# Reading a nanobody interface with Alvin_2866

The target is the bacterial UPF0250 protein Alvin_2866: MSDQTETLMTFPCRFAVKAMGPAGRGLEAVVVEIVSRHAEGVDETAISVRESRGGKWIAVTLTFEAHSKPQLDAIYQELSAHELVAWAL

The starting nanobody, numbered sequentially rather than by an antibody scheme: EVQLVESGGGLVQTGDSLRLSCAASGSTSGIELEAWFRQAPGKQRELVARVTKYGMAYYADFAKVRFTISRDTAKQTVYLQMSSLRPEDTAVYYCAVVKDDDEYWGQGTQVTVSS

Modelled complex:
């Protein structure tokens, strides 16, 4: 079955993808790598990192120009499958 | 400061349908993701389905055909519609949200599917 979910997003748009996972294990690079496989012109300086309570998680946010829902779906599928990613948002 | 209350669990028979609800209260602004997990006795907790604030849903392979996650943003409630239930779906089902880079969990609701 195709993904028939209706979306209110208008493409292209600036989109902020976020992944949460352990600090100090290279999650930042994982996020950049995965997004860059599906998006052109990714600016690595558009990354931000925050630490959760007690340092259990970091939250890595990368903002890029998204062009379609299938592109976003592919990114989320790869992030969700990665062992360092506890949450993909 | 987010409280999650699951409801809708119970004892049902193989082939039945069941809808679980997760009501969020407290400081609910800024919720970025809502999810359902389940944990059978002696097993690790596993993802069932999740939905982002943009409405993008992801399902575990076992759930893709039989389960649907949905959200009522006006009620701050997320649902898990389960159909064609099987004994192997027996588990405690947990609601979780991500807000402000932290995770919050409900207490769980038991689903038991008899043969």
């Amino acid at each position: 079955m195709s993904d028939q979910t209706e979306t209110l997003m208008t493409f292209p748009c600036r989109f902020a993808v976020k992944a949460m996972g352990p600090a100090g294990r290279g999650l930042e690079a994982v996020v950049v790598e995965i997004v860059s496989r599906h998006a052109e012109g990714v600016d690595e300086t558009a990354i931000s990192v925050r630490e959760s309570r007690g340092g259990k998680w970091i939250a890595v946010t990368l903002t890029f120009e998204a062009h379609s829902k299938p592109q976003l779906d592919a990114i989320y599928q790869e992030l969700s499958a990665h062992e360092l990613v506890a949450w993909a948002l | 400061e987010v409280q999650l209350v699951e409801s809708g669990g119970g004892l049902v028979q193989t082939g039945d349908s069941l809808r679980l609800s997760c009501a969020a209260s407290g400081s609910t602004s800024g919720i970025e993701l809502e999810a359902w997990f389940r944990q059978a006795p002696g097993k690790q907790r596993e993802l069932v389905a999740r939905v982002t604030k943009y409405g993008m849903a992801y399902y575990a392979d076992f759930a893709k055909v039989r389960f649907t996650i949905s959200r009522d943003t006006a009620k701050q409630t997320v649902y898990l519609q389960m159909s064609s239930l099987r004994p192997e779906d027996t588990a405690v089902y947990y609601c979780a949200v991500v807000k402000d880079d932290d995770e919050y969990w409900g207490q769980g609701t038991q689903v038991t599917v008899s043969s």

Every structure and effect described here comes from computational prediction, not from measurement.

## CDR2 and CDR3 against the helix and strands

What happens with M56Y in CDR2 and E103V in CDR3? Predicted affinity is lower, so the starting design remains the parent sequence. Binder Met56 lies against target Phe15, Leu72 and Tyr76; tyrosine gives up Phe15 but reaches Lys69 and hydrogen-bonds to Asp73. Binder Val103 still touches target Trp87, but lacks the glutamate's hydrogen bond to it and salt bridge to Lys56. The binder also shifts, and either change could be responsible.

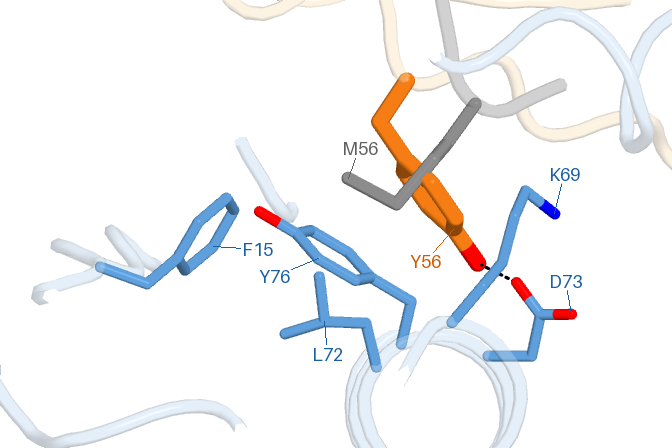
M56Y near target Phe15, Leu72, Asp73 and Tyr76, with the old side chain gray, the new one orange and target residues blue. Throughout, dashed lines are the polar contacts of just the one model drawn; the text follows the consensus of the predictions, so the two can differ.

How do R50K and M56F, both in CDR2, fare? They are expected to enhance affinity, and both enter the parent sequence. Binder Arg50 only grazes target Ser80 and Ala88, whereas lysine hydrogen-bonds to Ser80 and the Ala88 backbone. Binder Phe56 keeps target Phe15 and Leu72, trading Tyr76 for Met9 and Lys69. A ring plausibly suits this largely nonpolar patch, though the credit cannot be divided.

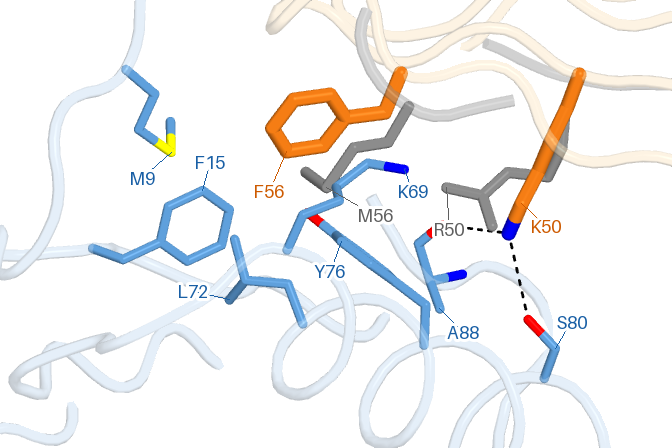
M56F and R50K with target Met9, Phe15, Lys69, Leu72, Ser80 and Ala88.

What follows from Y58I in CDR2 with V98T in CDR3? Predicted affinity decreases sharply. Binder Tyr58 rests on target helix residues Asp73 and Tyr76, hydrogen-bonding to the former; isoleucine retains only Tyr76. Binder Thr98 keeps target Met20 and Trp87 but loses Leu89, and the binding orientation changes. Its hydroxyl may be poorly suited to these hydrophobic neighbours.

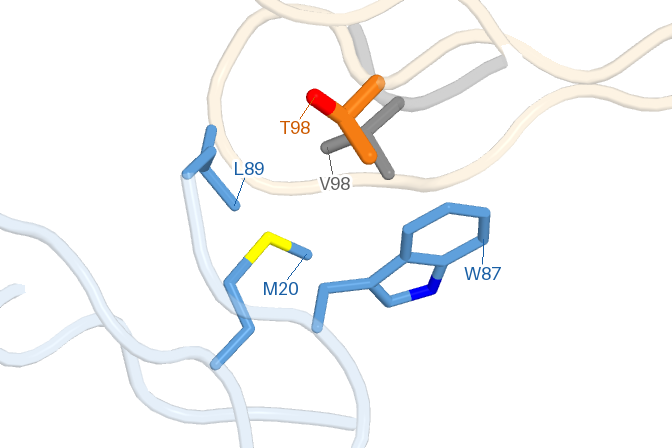
V98T beside target Met20, Trp87 and Leu89.

What about F56P in CDR2 with V98L in CDR3? The pair is predicted to be strongly deleterious. The variant cannot be placed reliably on the target, so its contacts are unknown. Proline removes the binder's ring from the target Leu72 patch and constrains the backbone, while leucine might crowd target Trp87, but both explanations are conjecture.

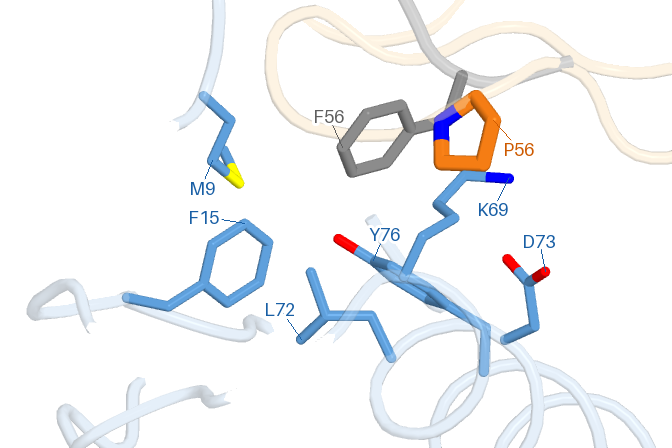
F56P laid onto the earlier design's pose, near target Met9, Phe15, Lys69 and Leu72.

## CDR1 and the neighbouring loops

What does L33A in CDR1 do alone? Predicted affinity increases, and the change is carried forward. Binder Leu33 touches target Trp87 and Leu89, whereas alanine touches only Trp87. However, binder Ala35 now meets Trp87, and binder Lys50 exchanges its earlier hydrogen bonds for one to the target Ala86 backbone. The smaller side chain may let the binder settle better against this strand.

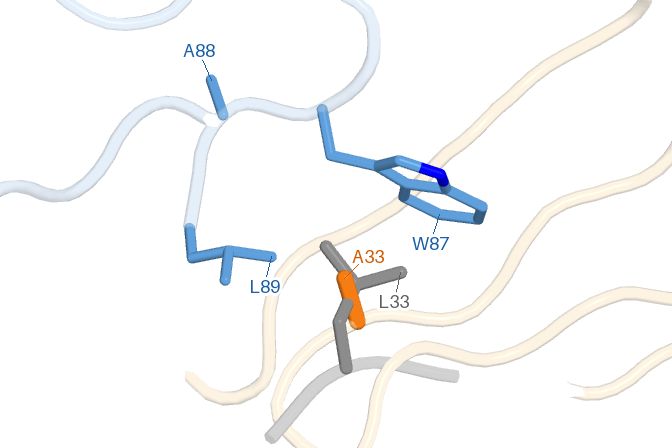
L33A beside target Trp87, Ala88 and Leu89.

Where do Y54L in CDR2 and Y104K in CDR3 lead? They are expected to reduce affinity. Binder Leu54 contacts target Phe15 just as tyrosine does, while Lys104 loses the old ring's faint contact with target Arg53. Binder Glu103 also loses a hydrogen bond to target Trp57. These modest differences do not clearly explain the result.

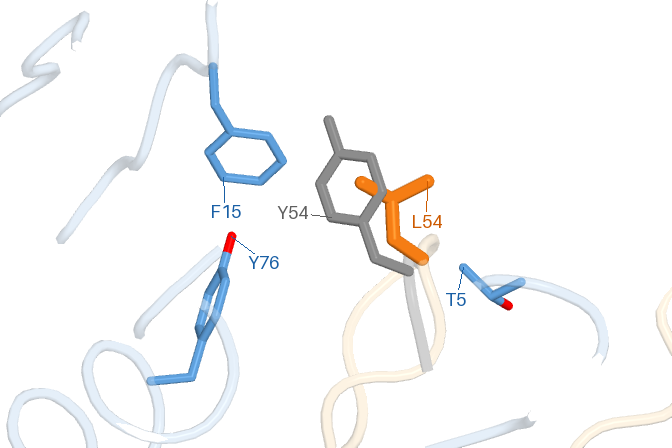
Y54L near target Thr5, Phe15 and Tyr76.

How does F56W in CDR2 combine with D102I in CDR3? Predicted affinity is much lower. Binder Phe56 now sits against target Lys69, Leu72, Asp73 and Tyr76. Tryptophan leaves Asp73 and extends to Met9 and Phe15, but the binder moves and its Lys50 loses the bond to target Ala86. Binder Ile102 cannot form aspartate's salt bridge with target Arg53. A wider reach for the ring may come at the expense of the overall fit.

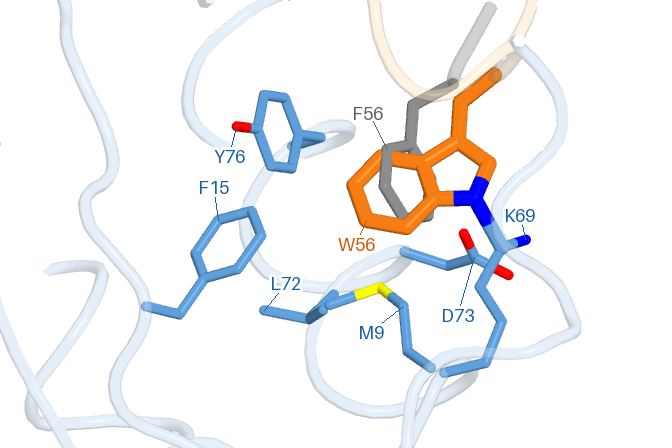
F56W among target Met9, Phe15, Lys69, Leu72, Asp73 and Tyr76.

And if D102I is paired with E34S in CDR1? This variant is predicted to be beneficial and becomes the parent sequence. Binder residue 34 only brushes target Trp87 before and after, and Ile102 has no lasting contact in place of the salt bridge to target Arg53. The contacts do not explain the gain. That bridge appears dispensable, which makes Trp56 the likelier problem in the previous variant.

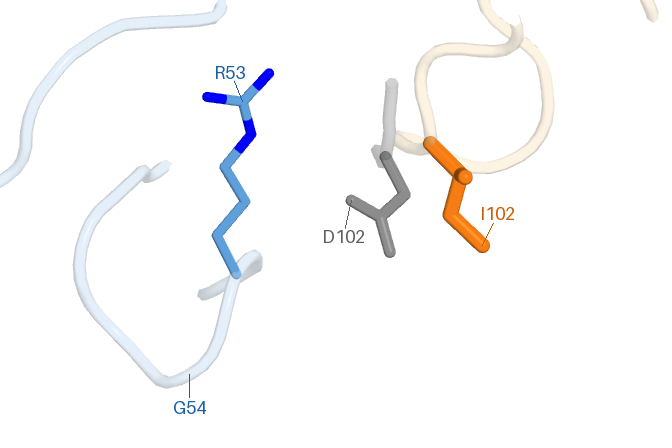
D102I near target Arg53 and Gly54.

What is the effect of E32F in CDR1 with K50I in CDR2? A large decrease in affinity is predicted. Binder Phe32 touches target Ala16, Lys18 and Leu89 but cannot reproduce glutamate's salt bridge to Lys18. Binder Ile50 exchanges target Ser80 and the Ala86 backbone bond for contact with Leu89, and the binder repositions. The new nonpolar contacts apparently fail to replace the polar ones.

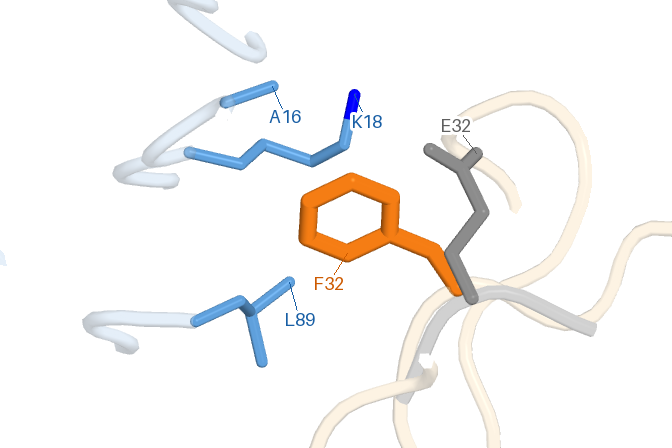
E32F with target Ala16, Lys18 and Leu89, the old binder laid onto the new pose.

How do the adjacent CDR1 changes A33V and S34A perform? They are expected to reduce affinity greatly. Binder Val33 adds target Leu89 to alanine's contact with Trp87, while Ala34 loses serine's marginal touch. Binder Lys50 loses its bond to target Ala86, and the backbone of binder Ala57 loses its bond to target Gln77. As with leucine, extra bulk at 33 may disturb the fit, although S34A could contribute.

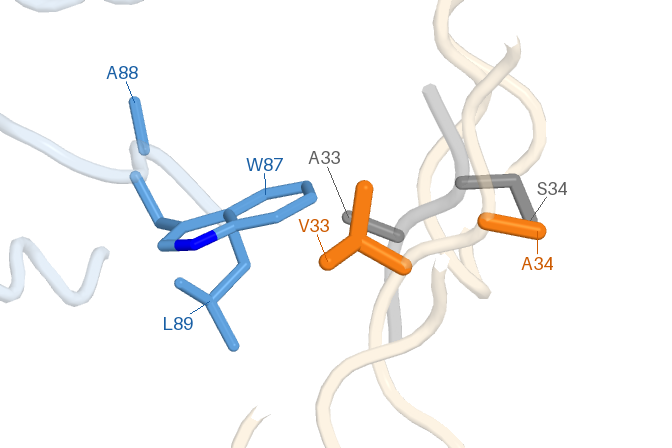
A33V and S34A near target Trp87, Ala88 and Leu89.

What comes of A33T in CDR1 with F56I in CDR2? Predicted affinity decreases steeply. Binder Thr33 stays on target Trp87 and adds a hydrogen bond to the Ala88 backbone. Binder Ile56 keeps target Asp73 and Tyr76 but misses Lys69 and Leu72. Reduced coverage of the helix, added bulk at 33, or both may outweigh the new bond.

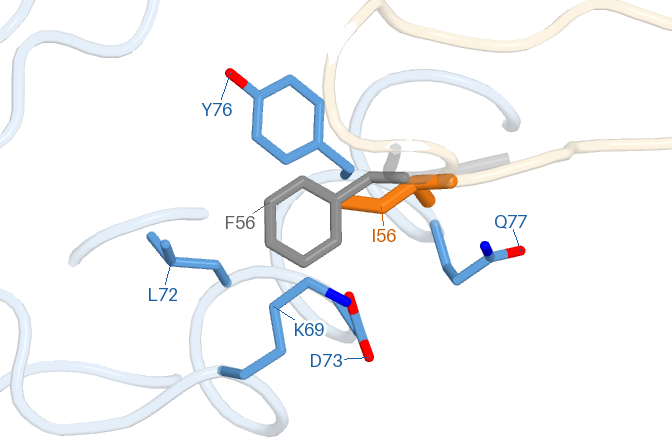
F56I against target Lys69, Leu72, Asp73, Tyr76 and Gln77.

## Around the Trp87 strand and the adjoining helix

What does A57T in CDR2 do? It is predicted to be essentially neutral, and the parent sequence keeps alanine. Binder residue 57 hydrogen-bonds to target Gln77 through its backbone in both designs, which probably explains why this side-chain swap matters little.

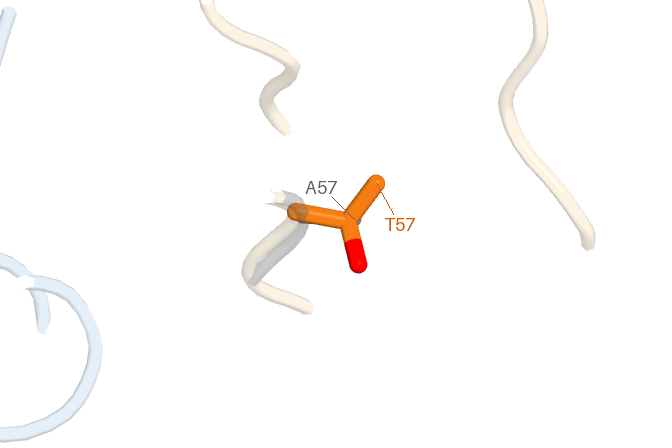
A57T, with no target residue close enough to be drawn.

How does A33P in CDR1 fare alongside V97Y in CDR3? Predicted affinity is far lower. Binder residue 33 moves from target Trp87 to Leu89, and Tyr97 loses valine's slight contact with Trp87. The binder shifts, breaking the salt bridge from its Glu32 to target Lys18 and the bond from its Lys50 to target Ala86. Proline's rigidity or tyrosine's bulk may reshape the loops.

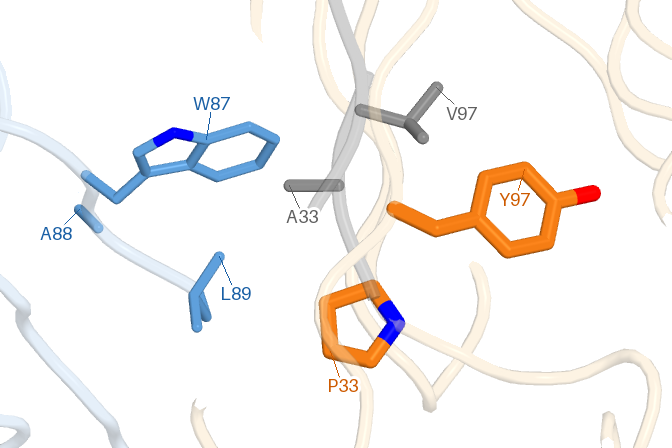
A33P and V97Y with target Trp87, Ala88 and Leu89.

What results from S34G in CDR1 and Y58S in CDR2? The combination is predicted to be highly deleterious. Binder Gly34 skims target Trp87 as serine does. Binder Tyr58 by now covers target Gln77, Ser80 and Ala81, whereas serine makes no stable contact, and the neighbouring backbone bond to Gln77 disappears. Losing the ring is the more evident cost, though glycine could also loosen CDR1.

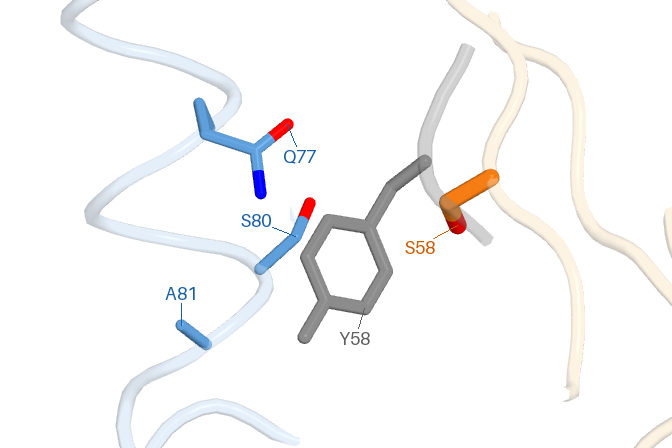
Y58S near target Gln77, Ser80 and Ala81.

What happens when S34F in CDR1 accompanies K50I in CDR2? Predicted affinity decreases substantially. Binder Phe34 finds no steady partner despite its size. Binder Ile50 leaves target Ser80 for Trp87 and has no side-chain donor for the Ala86 backbone. The binder again shifts, as in the other variant containing Ile50.

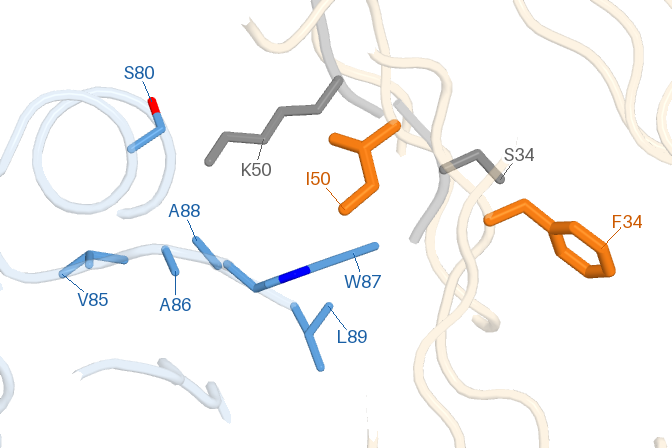
K50I and S34F near target Ser80, Ala86 and Trp87.

What does K50Q in CDR2 do alone? It is expected to reduce affinity markedly. Binder Gln50 contacts target Trp87 and bonds to the Ala88 backbone, replacing lysine's contacts with Ser80 and Ala86. Binder Ala57 and Tyr58 also lose their respective links to target Gln77 and Ala81. Polarity alone seems insufficient: lysine's reach and charged tip probably both matter.

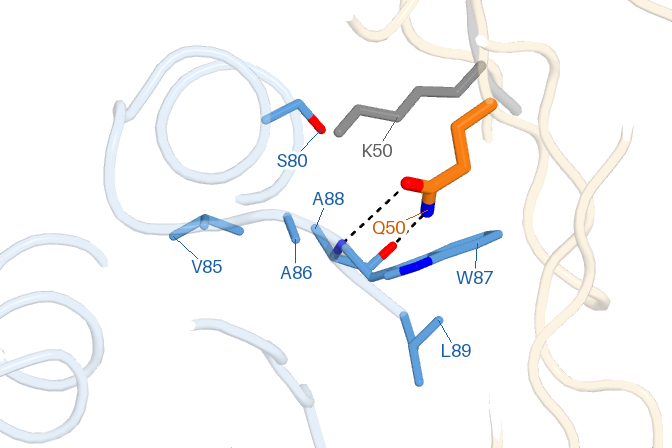
K50Q beside target Ser80, Ala86, Trp87 and Ala88.

How does V98P in CDR3 compare with the parent sequence? Predicted affinity is lower. Binder Val98 spans target Met20, Trp87 and Leu89, while proline retains only Trp87. Binder Phe37 also loses target Trp87, and binder Asp101 its salt bridge to target Lys18. Proline probably both underfills this hydrophobic spot and alters the loop.

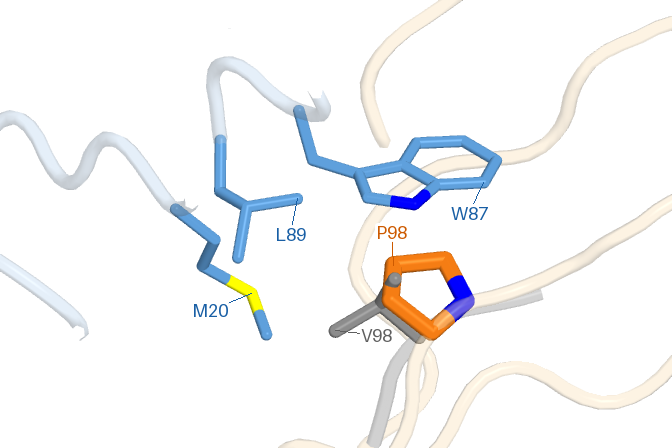
V98P against target Met20, Trp87 and Leu89.

## What the target wants

The best design carries L33A, E34S, R50K, M56F and D102I. Its interface is modelled with confidence, and its predicted affinity is much higher than that of the starting design.

Its sequence is: EVQLVESGGGLVQTGDSLRLSCAASGSTSGIEASAWFRQAPGKQRELVAKVTKYGFAYYADFAKVRFTISRDTAKQTVYLQMSSLRPEDTAVYYCAVVKDDIEYWGQGTQVTVSS

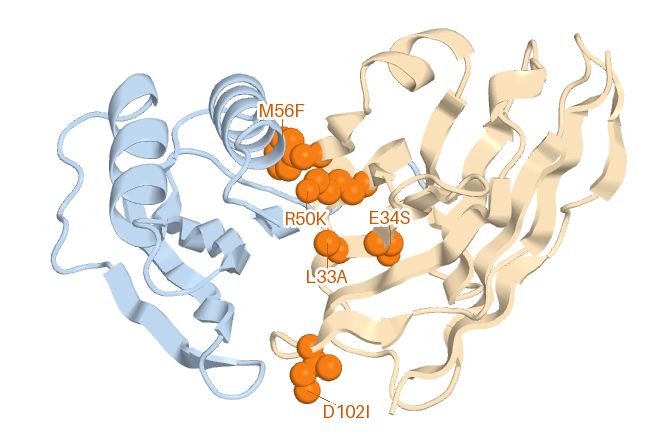
The final complex, with the target pale blue, the binder pale orange and side chains that differ from the start as orange spheres.

The predictions favor a close nonpolar fit around target Trp87, supplied by binder Ala33, Ala35, Phe37, Ala96 and Val98, with Glu103 adding a hydrogen bond. Position 33 does best small, and valine at 98 also covers target Met20 and Leu89. Along the target helix, they favor aromatic rings: binder Phe56 over Lys69, Leu72, Asp73 and Tyr76, and binder Tyr58 over Gln77, Ser80 and Ala81. Much of this evidence comes from paired changes, so individual contributions remain uncertain.

The favored polar contacts are binder Lys50 to the target Ala86 backbone, and acidic binder residues 32 and 101 to target Lys18. Binder position 57 accepts alanine or threonine, and the salt bridge to target Arg53 appears optional. The predictions argue against replacing binder Lys50 with a neutral residue, enlarging Ala33, removing the rings at 56 or 58, enlarging Phe56, or introducing proline at these loop contacts.